# A minibinder for a HEPN domain-containing protein from Chloroflexota

Target sequence: MFDLTIQNAINLELNRAETARSSANEGMARVCARRAAGIAIRALFTAAGEAILDPSAYVLLARLQALESTPAEIKTIAGNLLTRVNPDYTLPSQTDLIAQARILIEWAGKQIKGEHFD

Starting binder, 66 residues: SKKDKELKKEFEKLIKRLEKAHDKGDKDKVEELMDKIEDLGPEHQDSKVAKKQMKKYFSLVDYLGI

The two are predicted to dock like this:
């Protein structure tokens, strides 16, 4: 689980994503969803003892996707979040990048708190 | 406003550098600049300038296929 400051920052970006979507600005919604996921991944790597030298959400997602230990579902979500805006975007029409970001964020928070299965 | 002019200049600088990096095939720089633009936009989500510049950015990304 994330500390309160990190959770608040994540929630801010998720709220920005929802606001952008409600304004029919899906490009911005995707950017904000990516940023929310990036905050969670930064917290995950920091908790694991990695030195974080101001990497972007894009770099953090790519690093997470490259790790062999990352579950296949999370690698798929990371790949979807790495996709930039495209006027002929080919993601499935039901792909909800905000919902996918929430799944990745929840998983990341569990890794920080749930290092061992209870 | 002065704040809007400075914000517009910052977007234009980043977008121009993105075009140059792409023309040179510098993939690492392209990714770095896209990340900087995508940090700048949401921070100014309420700005009409930022909205216009982000739309320009998204169109460019699509045109270049990056």
């Amino acid at each position: 689980m994330f500390d309160l400051t990190i959770q608040n920052a994540i929630n801010l970006e998720l709220n920005r994503a929802e606001t952008a979507r409600s304004s029919a600005n899906e490009g911005m919604a995707r950017v904000c969803a990516r940023r929310a996921a990036g905050i969670a991944i930064r917290a995950l790597f920091t908790a694991a003892g990695e030195a974080i030298l101001d990497p972007s959400a894009y770099v953090l997602l790519a690093r997470l996707q490259a790790l062999e230990s990352t579950p296949a579902e999370i690698k798929t979500i990371a790949g979807n979040l790495l996709t930039r805006v495209n006027p002929d975007y080919t993601l499935p029409s039901q792909t909800d990048l905000i919902a996918q970001a929430r799944i990745l964020i929840e998983w990341a928070g569990k890794q920080i708190k749930g290092e061992h299965f209870d | 406003s002065k704040k809007d002019k400075e914000l517009k200049k910052e977007f234009e600088k980043l977008i121009k550098r993105l075009e140059k990096a792409h023309d040179k095939g510098d993939k690492d720089k392209v990714e770095e600049l896209m990340d900087k633009i995508e940090d700048l936009g949401p921070e100014h989500q309420d700005s009409k300038v930022a909205k216009k510049q982000m739309k320009k950015y998204f169109s460019l990304v699509d045109y270049l296929g990056i």

The site combines a helical surface carrying target Gly27, Met28, Val31, Arg34 and Arg35 with loops carrying Ser56 and Arg84. The binder faces it mainly with helices 2 and 3. Every structure, gain and loss described here is a computational estimate, not a measurement.

Each trial mutates the baseline, the best design so far. Mutation names always refer to the binder.

## The facing helices

Trial 1. Binder Glu43, in helix 2, has no stable contact with the target. What outcome do you predict for p.Glu43Leu?

Result: Complex formation is predicted to be disfavoured, and the baseline stays. The variant has no reliable binding position, which the contacts do not explain.

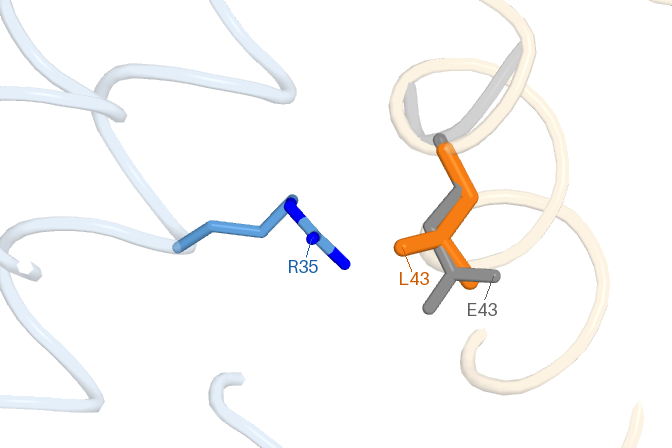
The p.Glu43Leu site near target Arg35, with the old side chain gray, the new one orange and target residues blue. Here and below, any dashes link polar atoms that lie close in one sampled model; the description keeps to bonds found in a majority of the models.

Trial 2. Binder Tyr57, in helix 3, only grazes target Arg84. Is p.Tyr57Gln expected to bind less well than the baseline?

Result: Yes, less well, and it is dropped. No convincing complex emerges. So faint a contact explains little, but the ring may support the binder's own fold.

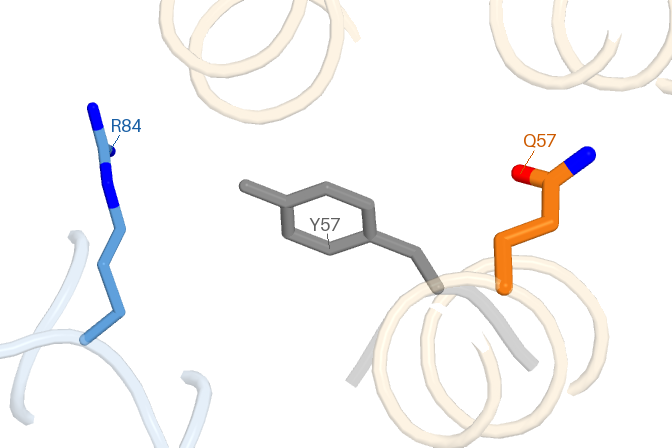
The p.Tyr57Gln site with target Arg84.

Trial 3. In binder helix 2, Glu31 brushes target Tyr58, while Glu38 rests on target Val31 and forms salt bridges with Arg34 and Arg84. In helix 3, Phe58 covers target Gly27, Val31 and Val85. How does p.Glu31Arg/p.Glu38Gln/p.Phe58Leu change predicted affinity?

Result: It lowers it, and the baseline stands. The placement becomes uncertain. Lost charge pairing or reduced nonpolar cover could be responsible, but this trial cannot separate the mutations.

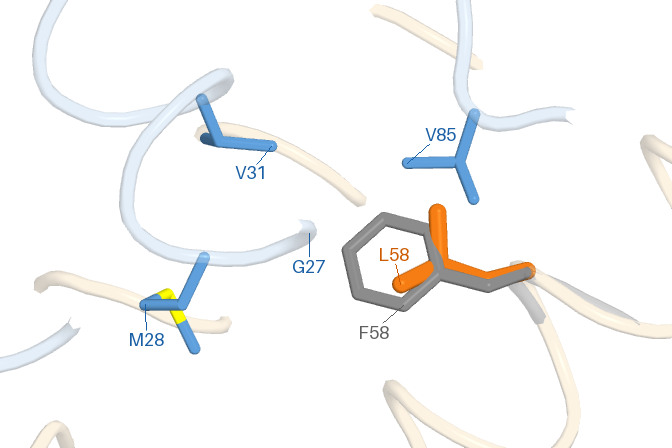
The p.Phe58Leu site with target Gly27, Met28, Val31 and Val85.

## Along binder helix 2

Trial 4. Binder Pro42 lies against target Met28, Cys32 and Arg35. What does p.Pro42Val do to complex formation?

Result: It is predicted to be strongly favoured, and the variant becomes the baseline. Val42 contacts target Arg16, Met28 and Arg35, while binder Phe58 trades target Val85 for Met28. Valine probably suits this spot because it stays compact and nonpolar while restoring the backbone NH that proline denies a helix.

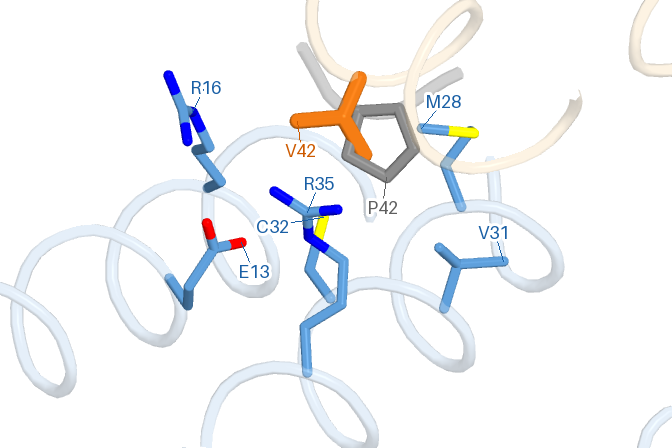
The p.Pro42Val site with target Arg16, Met28, Cys32 and Arg35.

Trial 5. Binder Glu38 touches target Val31 and pairs with Arg34 and Arg84. Is p.Glu38Arg expected to bind less well than the baseline?

Result: Yes, far less well, so Glu38 stays. The variant finds no dependable position, probably because a positive charge now faces the target's arginines.

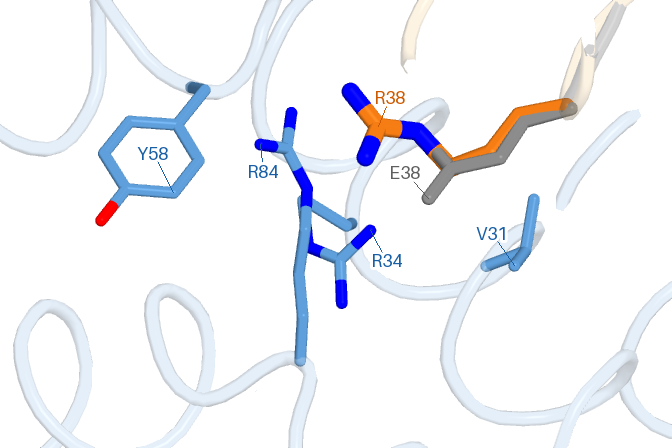
The p.Glu38Arg site with target Val31, Arg34 and Arg84.

Trial 6. Binder Asp35 sits against target Ser56. How does p.Asp35Ser change predicted affinity?

Result: It raises it, and Ser35 is carried forward. Serine hardly reaches target Ser56, and binder Glu31 gains a salt bridge to target Arg84. A smaller, uncharged side chain may let its neighbours settle more comfortably.

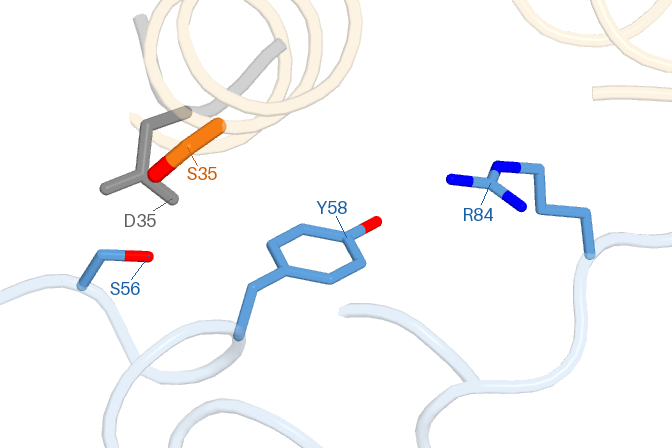
The p.Asp35Ser site with target Ser56, Tyr58 and Arg84.

Trial 7. Binder Ser35 only skims target Ser56. What outcome do you predict for p.Ser35Ile?

Result: Complex formation is predicted to be strongly disfavoured, and serine stays. Ile35 contacts target Tyr58 and Arg84, but the binder docks differently. The branched side chain may be too bulky for the previous arrangement.

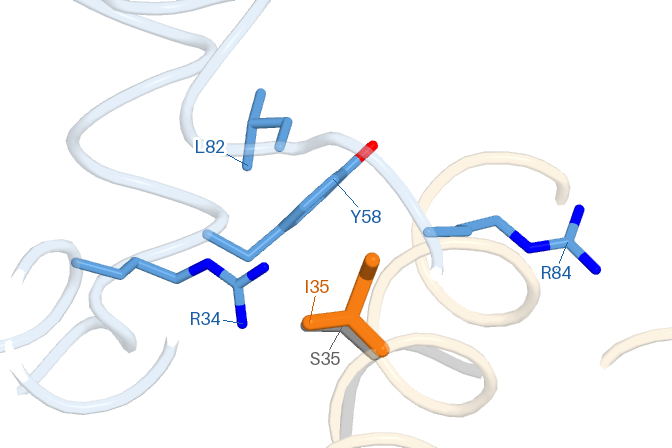
The p.Ser35Ile site with target Arg34, Tyr58, Leu82 and Arg84.

## Around target Arg84

Trial 8. Binder Met34, in helix 2, leans on target Arg84. Is p.Met34Lys expected to bind less well than the baseline?

Result: Yes, much less well, and it is discarded. No reliable complex is found. Methionine can lie along an arginine without repulsion, whereas lysine probably brings like charges together.

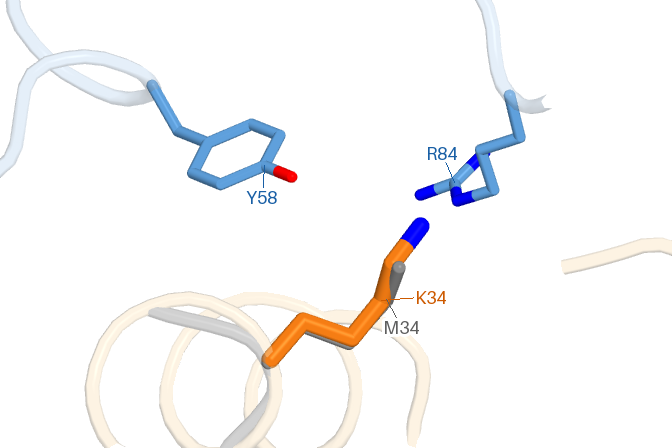
The p.Met34Lys site with target Tyr58 and Arg84.

Trial 9. Ile66, the binder's last residue, lightly touches target Arg84 and Val85. How does p.Ile66Tyr change predicted affinity?

Result: It lowers it sharply, and the baseline holds. The docking becomes uncertain. The ring may fit poorly here, though such light contacts do not explain so large a loss.

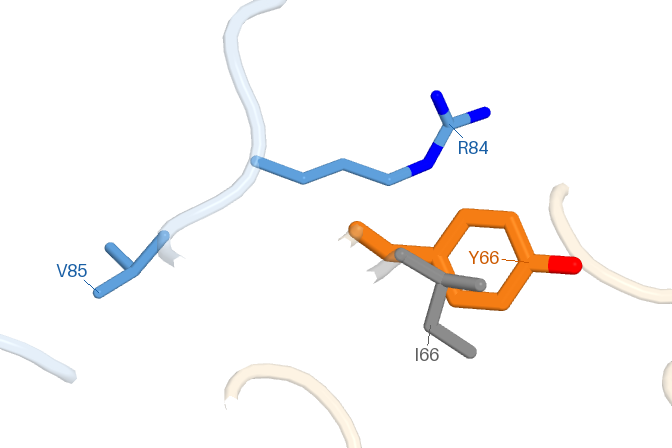
The p.Ile66Tyr site with target Arg84 and Val85.

Trial 10. Binder Glu38 now rests on target Val31 and pairs with Arg34. What does p.Glu38Gln do to complex formation?

Result: It is predicted to be strongly disfavoured, so glutamate remains. The binder adopts another orientation, with Gln38 against target Arg35. Glutamine is about the same size but neutral, which suggests that the charge helps hold the binder in place.

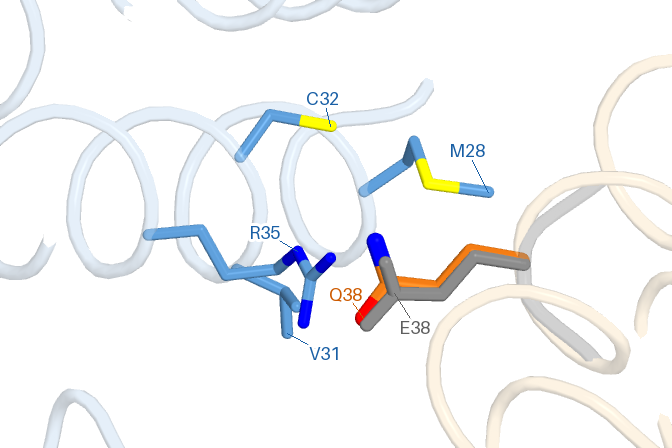
The p.Glu38Gln site with target Met28, Val31, Cys32 and Arg35.

Trial 11. In binder helix 3, Ser59 has no lasting target contact and Val61 grazes target Val85. In the tail, Ile66 brushes target Arg84 and Val85. Is p.Ser59Lys/p.Val61Ile/p.Ile66Leu expected to bind less well than the baseline?

Result: No, it is predicted to bind better, and all three mutations are kept. Lys59 stays clear of the target, Ile61 skims target Arg84, and Leu66 makes a backbone hydrogen bond to that arginine. Binder Met34 gains contact with target Tyr58. The fit may improve subtly, but no single mutation can take the credit.

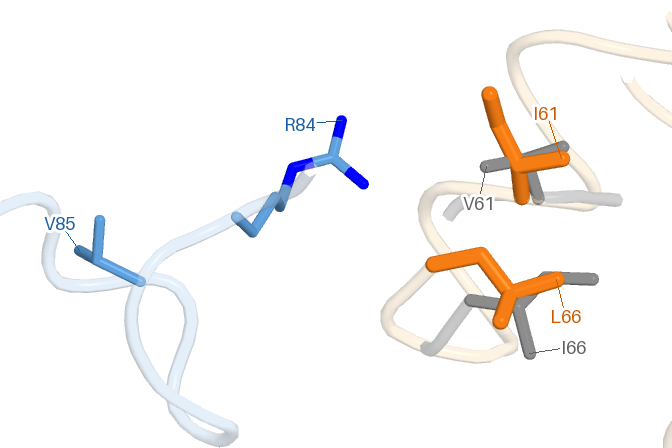
The p.Val61Ile and p.Ile66Leu sites with target Arg84 and Val85.

## The target's helical face and the binder's loops

Trial 12. Binder Val42 nestles against target Arg16 and Arg35. How does p.Val42Trp change predicted affinity?

Result: It lowers it greatly, and valine stays. The variant has no convincing placement. A space that accepts proline or valine is probably too tight for tryptophan.

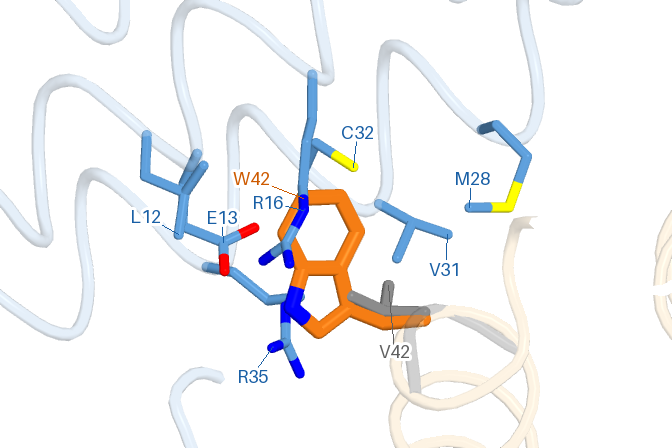
The p.Val42Trp site with target Arg16, Met28, Cys32 and Arg35.

Trial 13. Binder Phe58 covers target Gly27, Met28 and Val31. In the binder's loops, Gln45 grazes target Arg16, and Gly65 grazes target Arg84 and Tyr89. What outcome do you predict for p.Gln45Thr/p.Phe58Tyr/p.Gly65Met?

Result: Complex formation is predicted to be strongly disfavoured, and none is kept. The binder docks differently: Thr45 loses contact, Tyr58 retains target Met28 and Val31 but not Gly27, and Met65 meets target Arg34, Tyr58, Leu82 and Arg84. New contacts need not mean a better design, and the responsible mutation is unknown.

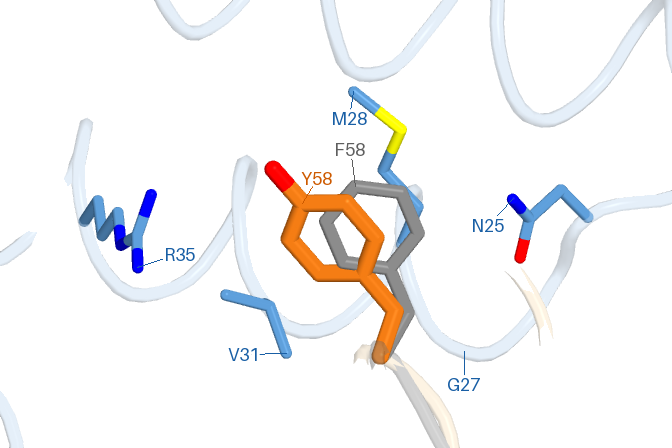
The p.Phe58Tyr site with target Gly27, Met28 and Val31.

Trial 14. Binder Leu66 makes a backbone hydrogen bond to target Arg84. Is p.Leu66Ala expected to bind less well than the baseline?

Result: Yes, less well, so leucine remains. Ala66 has no stable target contact. Binder Glu38 and Ile61 engage target Arg84, but binder Met34 and Ser35 lose their packing against target Tyr58, and Glu38 its hydrogen bond to it. Leucine's side chain may help position the tail and, indirectly, helix 2.

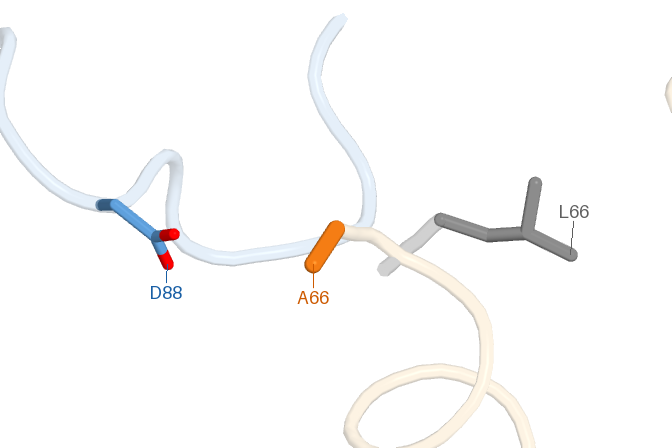
The p.Leu66Ala site with target Asp88.

Trial 15. Binder Ser35 rests on target Tyr58, neighbouring Lys36 has no regular target contact, and Gln45 brushes target Arg16. How does p.Ser35Asp/p.Lys36Asp/p.Gln45Pro change predicted affinity?

Result: It lowers it greatly, and the baseline stands. The binder shifts, and Asp36 and Pro45 make no stable contact. Asp35 hydrogen-bonds to target Ser56, and both it and Glu38 pair with target Arg84, but binder Met34 and Glu38 leave target Tyr58. As in trial 14, Arg84 seems a poor exchange for Tyr58, although these mutations cannot be judged separately.

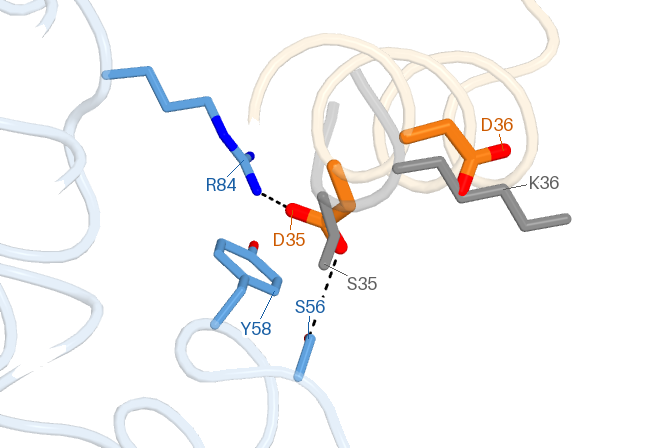
The p.Ser35Asp and p.Lys36Asp sites with target Ser56, Tyr58 and Arg84.

Trial 16. Binder Phe58 lies over target Gly27, Met28 and Val31. What does p.Phe58Arg do to complex formation?

Result: It is predicted to be strongly disfavoured, and phenylalanine stays. In a different orientation, Arg58 lies against target Pro87 and hydrogen-bonds to its backbone. A charged side chain probably cannot replace a flat ring on the nonpolar patch.

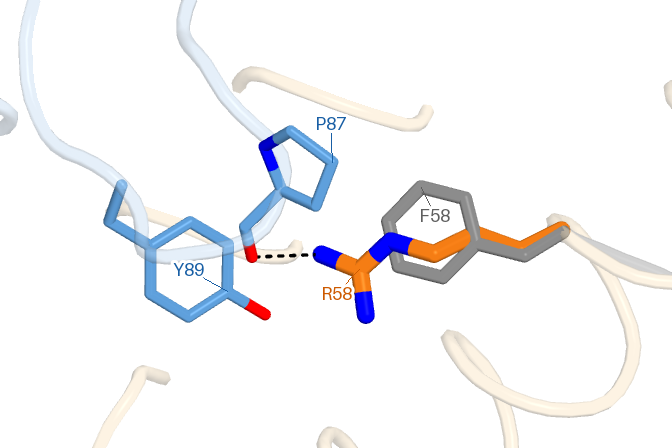
The p.Phe58Arg site with target Pro87 and Tyr89.

## Beside target Tyr58

Trial 17. Binder Glu31, in helix 2, sits against target Tyr58. Is p.Glu31Trp expected to bind less well than the baseline?

Result: No, it is predicted to bind better and becomes the baseline. Trp31 keeps target Tyr58 and also reaches Val59, Ala62 and Leu82. Its broad ring probably buries a nonpolar surface that glutamate leaves uncovered.

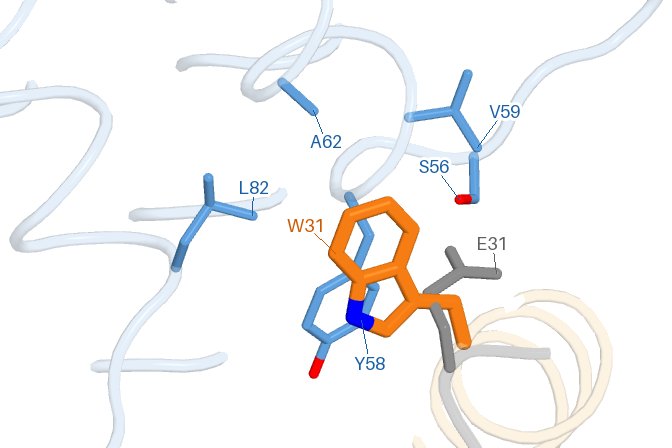
The p.Glu31Trp site with target Tyr58, Val59, Ala62 and Leu82.

Trial 18. Binder Glu38 contacts target Val31 and Tyr58, hydrogen-bonds to that tyrosine and pairs with Arg34. Binder Asp62 and Leu66 only graze target Arg84. How does p.Glu38Arg/p.Asp62Glu/p.Leu66Arg change predicted affinity?

Result: It lowers it steeply, and the set is dropped. No dependable complex appears. The charge reversal at position 38 may suffice, given trial 5, so little is learned about the other mutations.

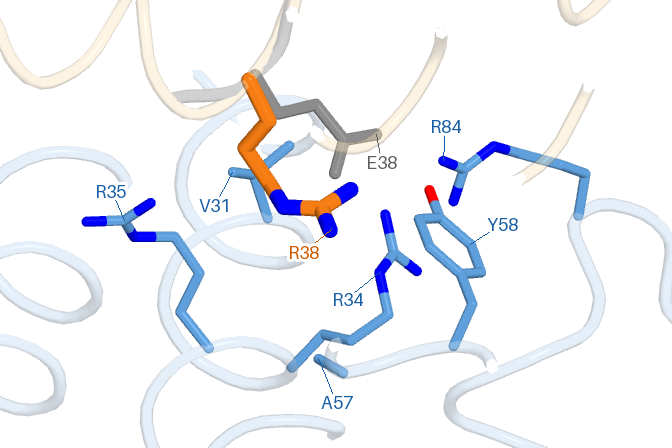
The p.Glu38Arg site with target Val31, Arg34, Tyr58 and Arg84.

Trial 19. Binder Glu38 again links target Val31, Arg34 and Tyr58. What outcome do you predict for p.Glu38Asp?

Result: Complex formation is predicted to be strongly disfavoured, and glutamate stays. The binder has no reliable position. Aspartate keeps the charge but is one carbon shorter, so reach appears to matter too.

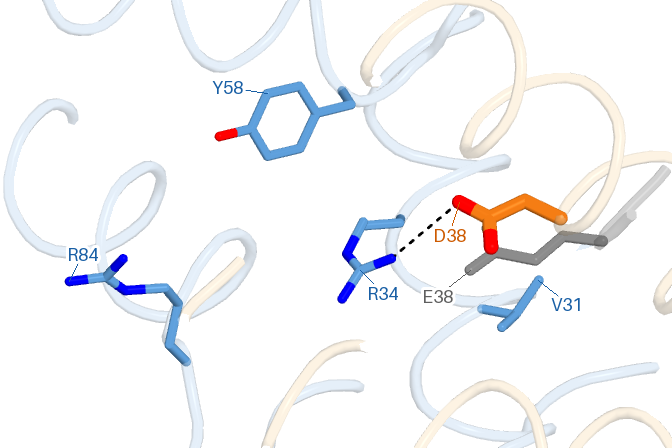
The p.Glu38Asp site with target Val31, Arg34 and Tyr58.

## What this target wants

The best design comes from trial 17 and carries p.Glu31Trp/p.Asp35Ser/p.Pro42Val/p.Ser59Lys/p.Val61Ile/p.Ile66Leu. It is predicted to bind far better than the starting binder, with a confidently modelled interface.

Final binder: SKKDKELKKEFEKLIKRLEKAHDKGDKDKVWELMSKIEDLGVEHQDSKVAKKQMKKYFKLIDYLGL

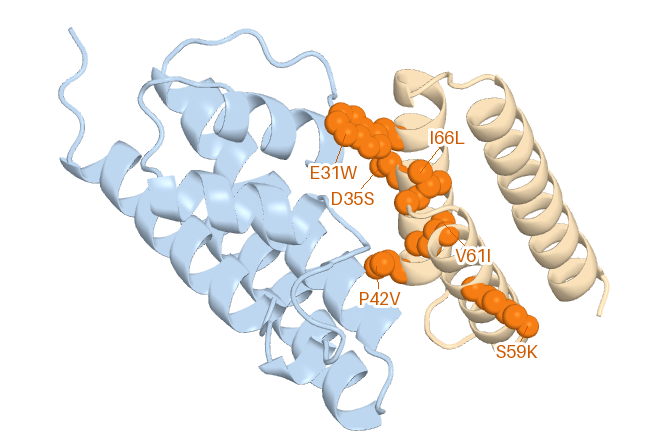
The final complex, with the target pale blue, the binder pale orange and side chains that differ from the start as orange spheres.

The predictions favour a binder built around Glu38, whose charge and length suit target Arg34 and Tyr58. Binder Asp39 pairs with target Arg35, though it is never varied. Nonpolar cover comes from a large aromatic at binder position 31, over target Tyr58, Val59, Ala62 and Leu82, and from binder Phe58, over target Gly27, Met28 and Val31. Uncharged Met34 and small Ser35 complete the packing around target Tyr58, while compact Val42 fits against target Arg16 and Arg35.

They disfavour positive charge at binder positions 34, 38 and 58, a neutral or shortened replacement for Glu38, and bulk at 35 or 42. Even at the margins, they prefer keeping binder Glu43, Tyr57 and an aliphatic residue of leucine's size at 66.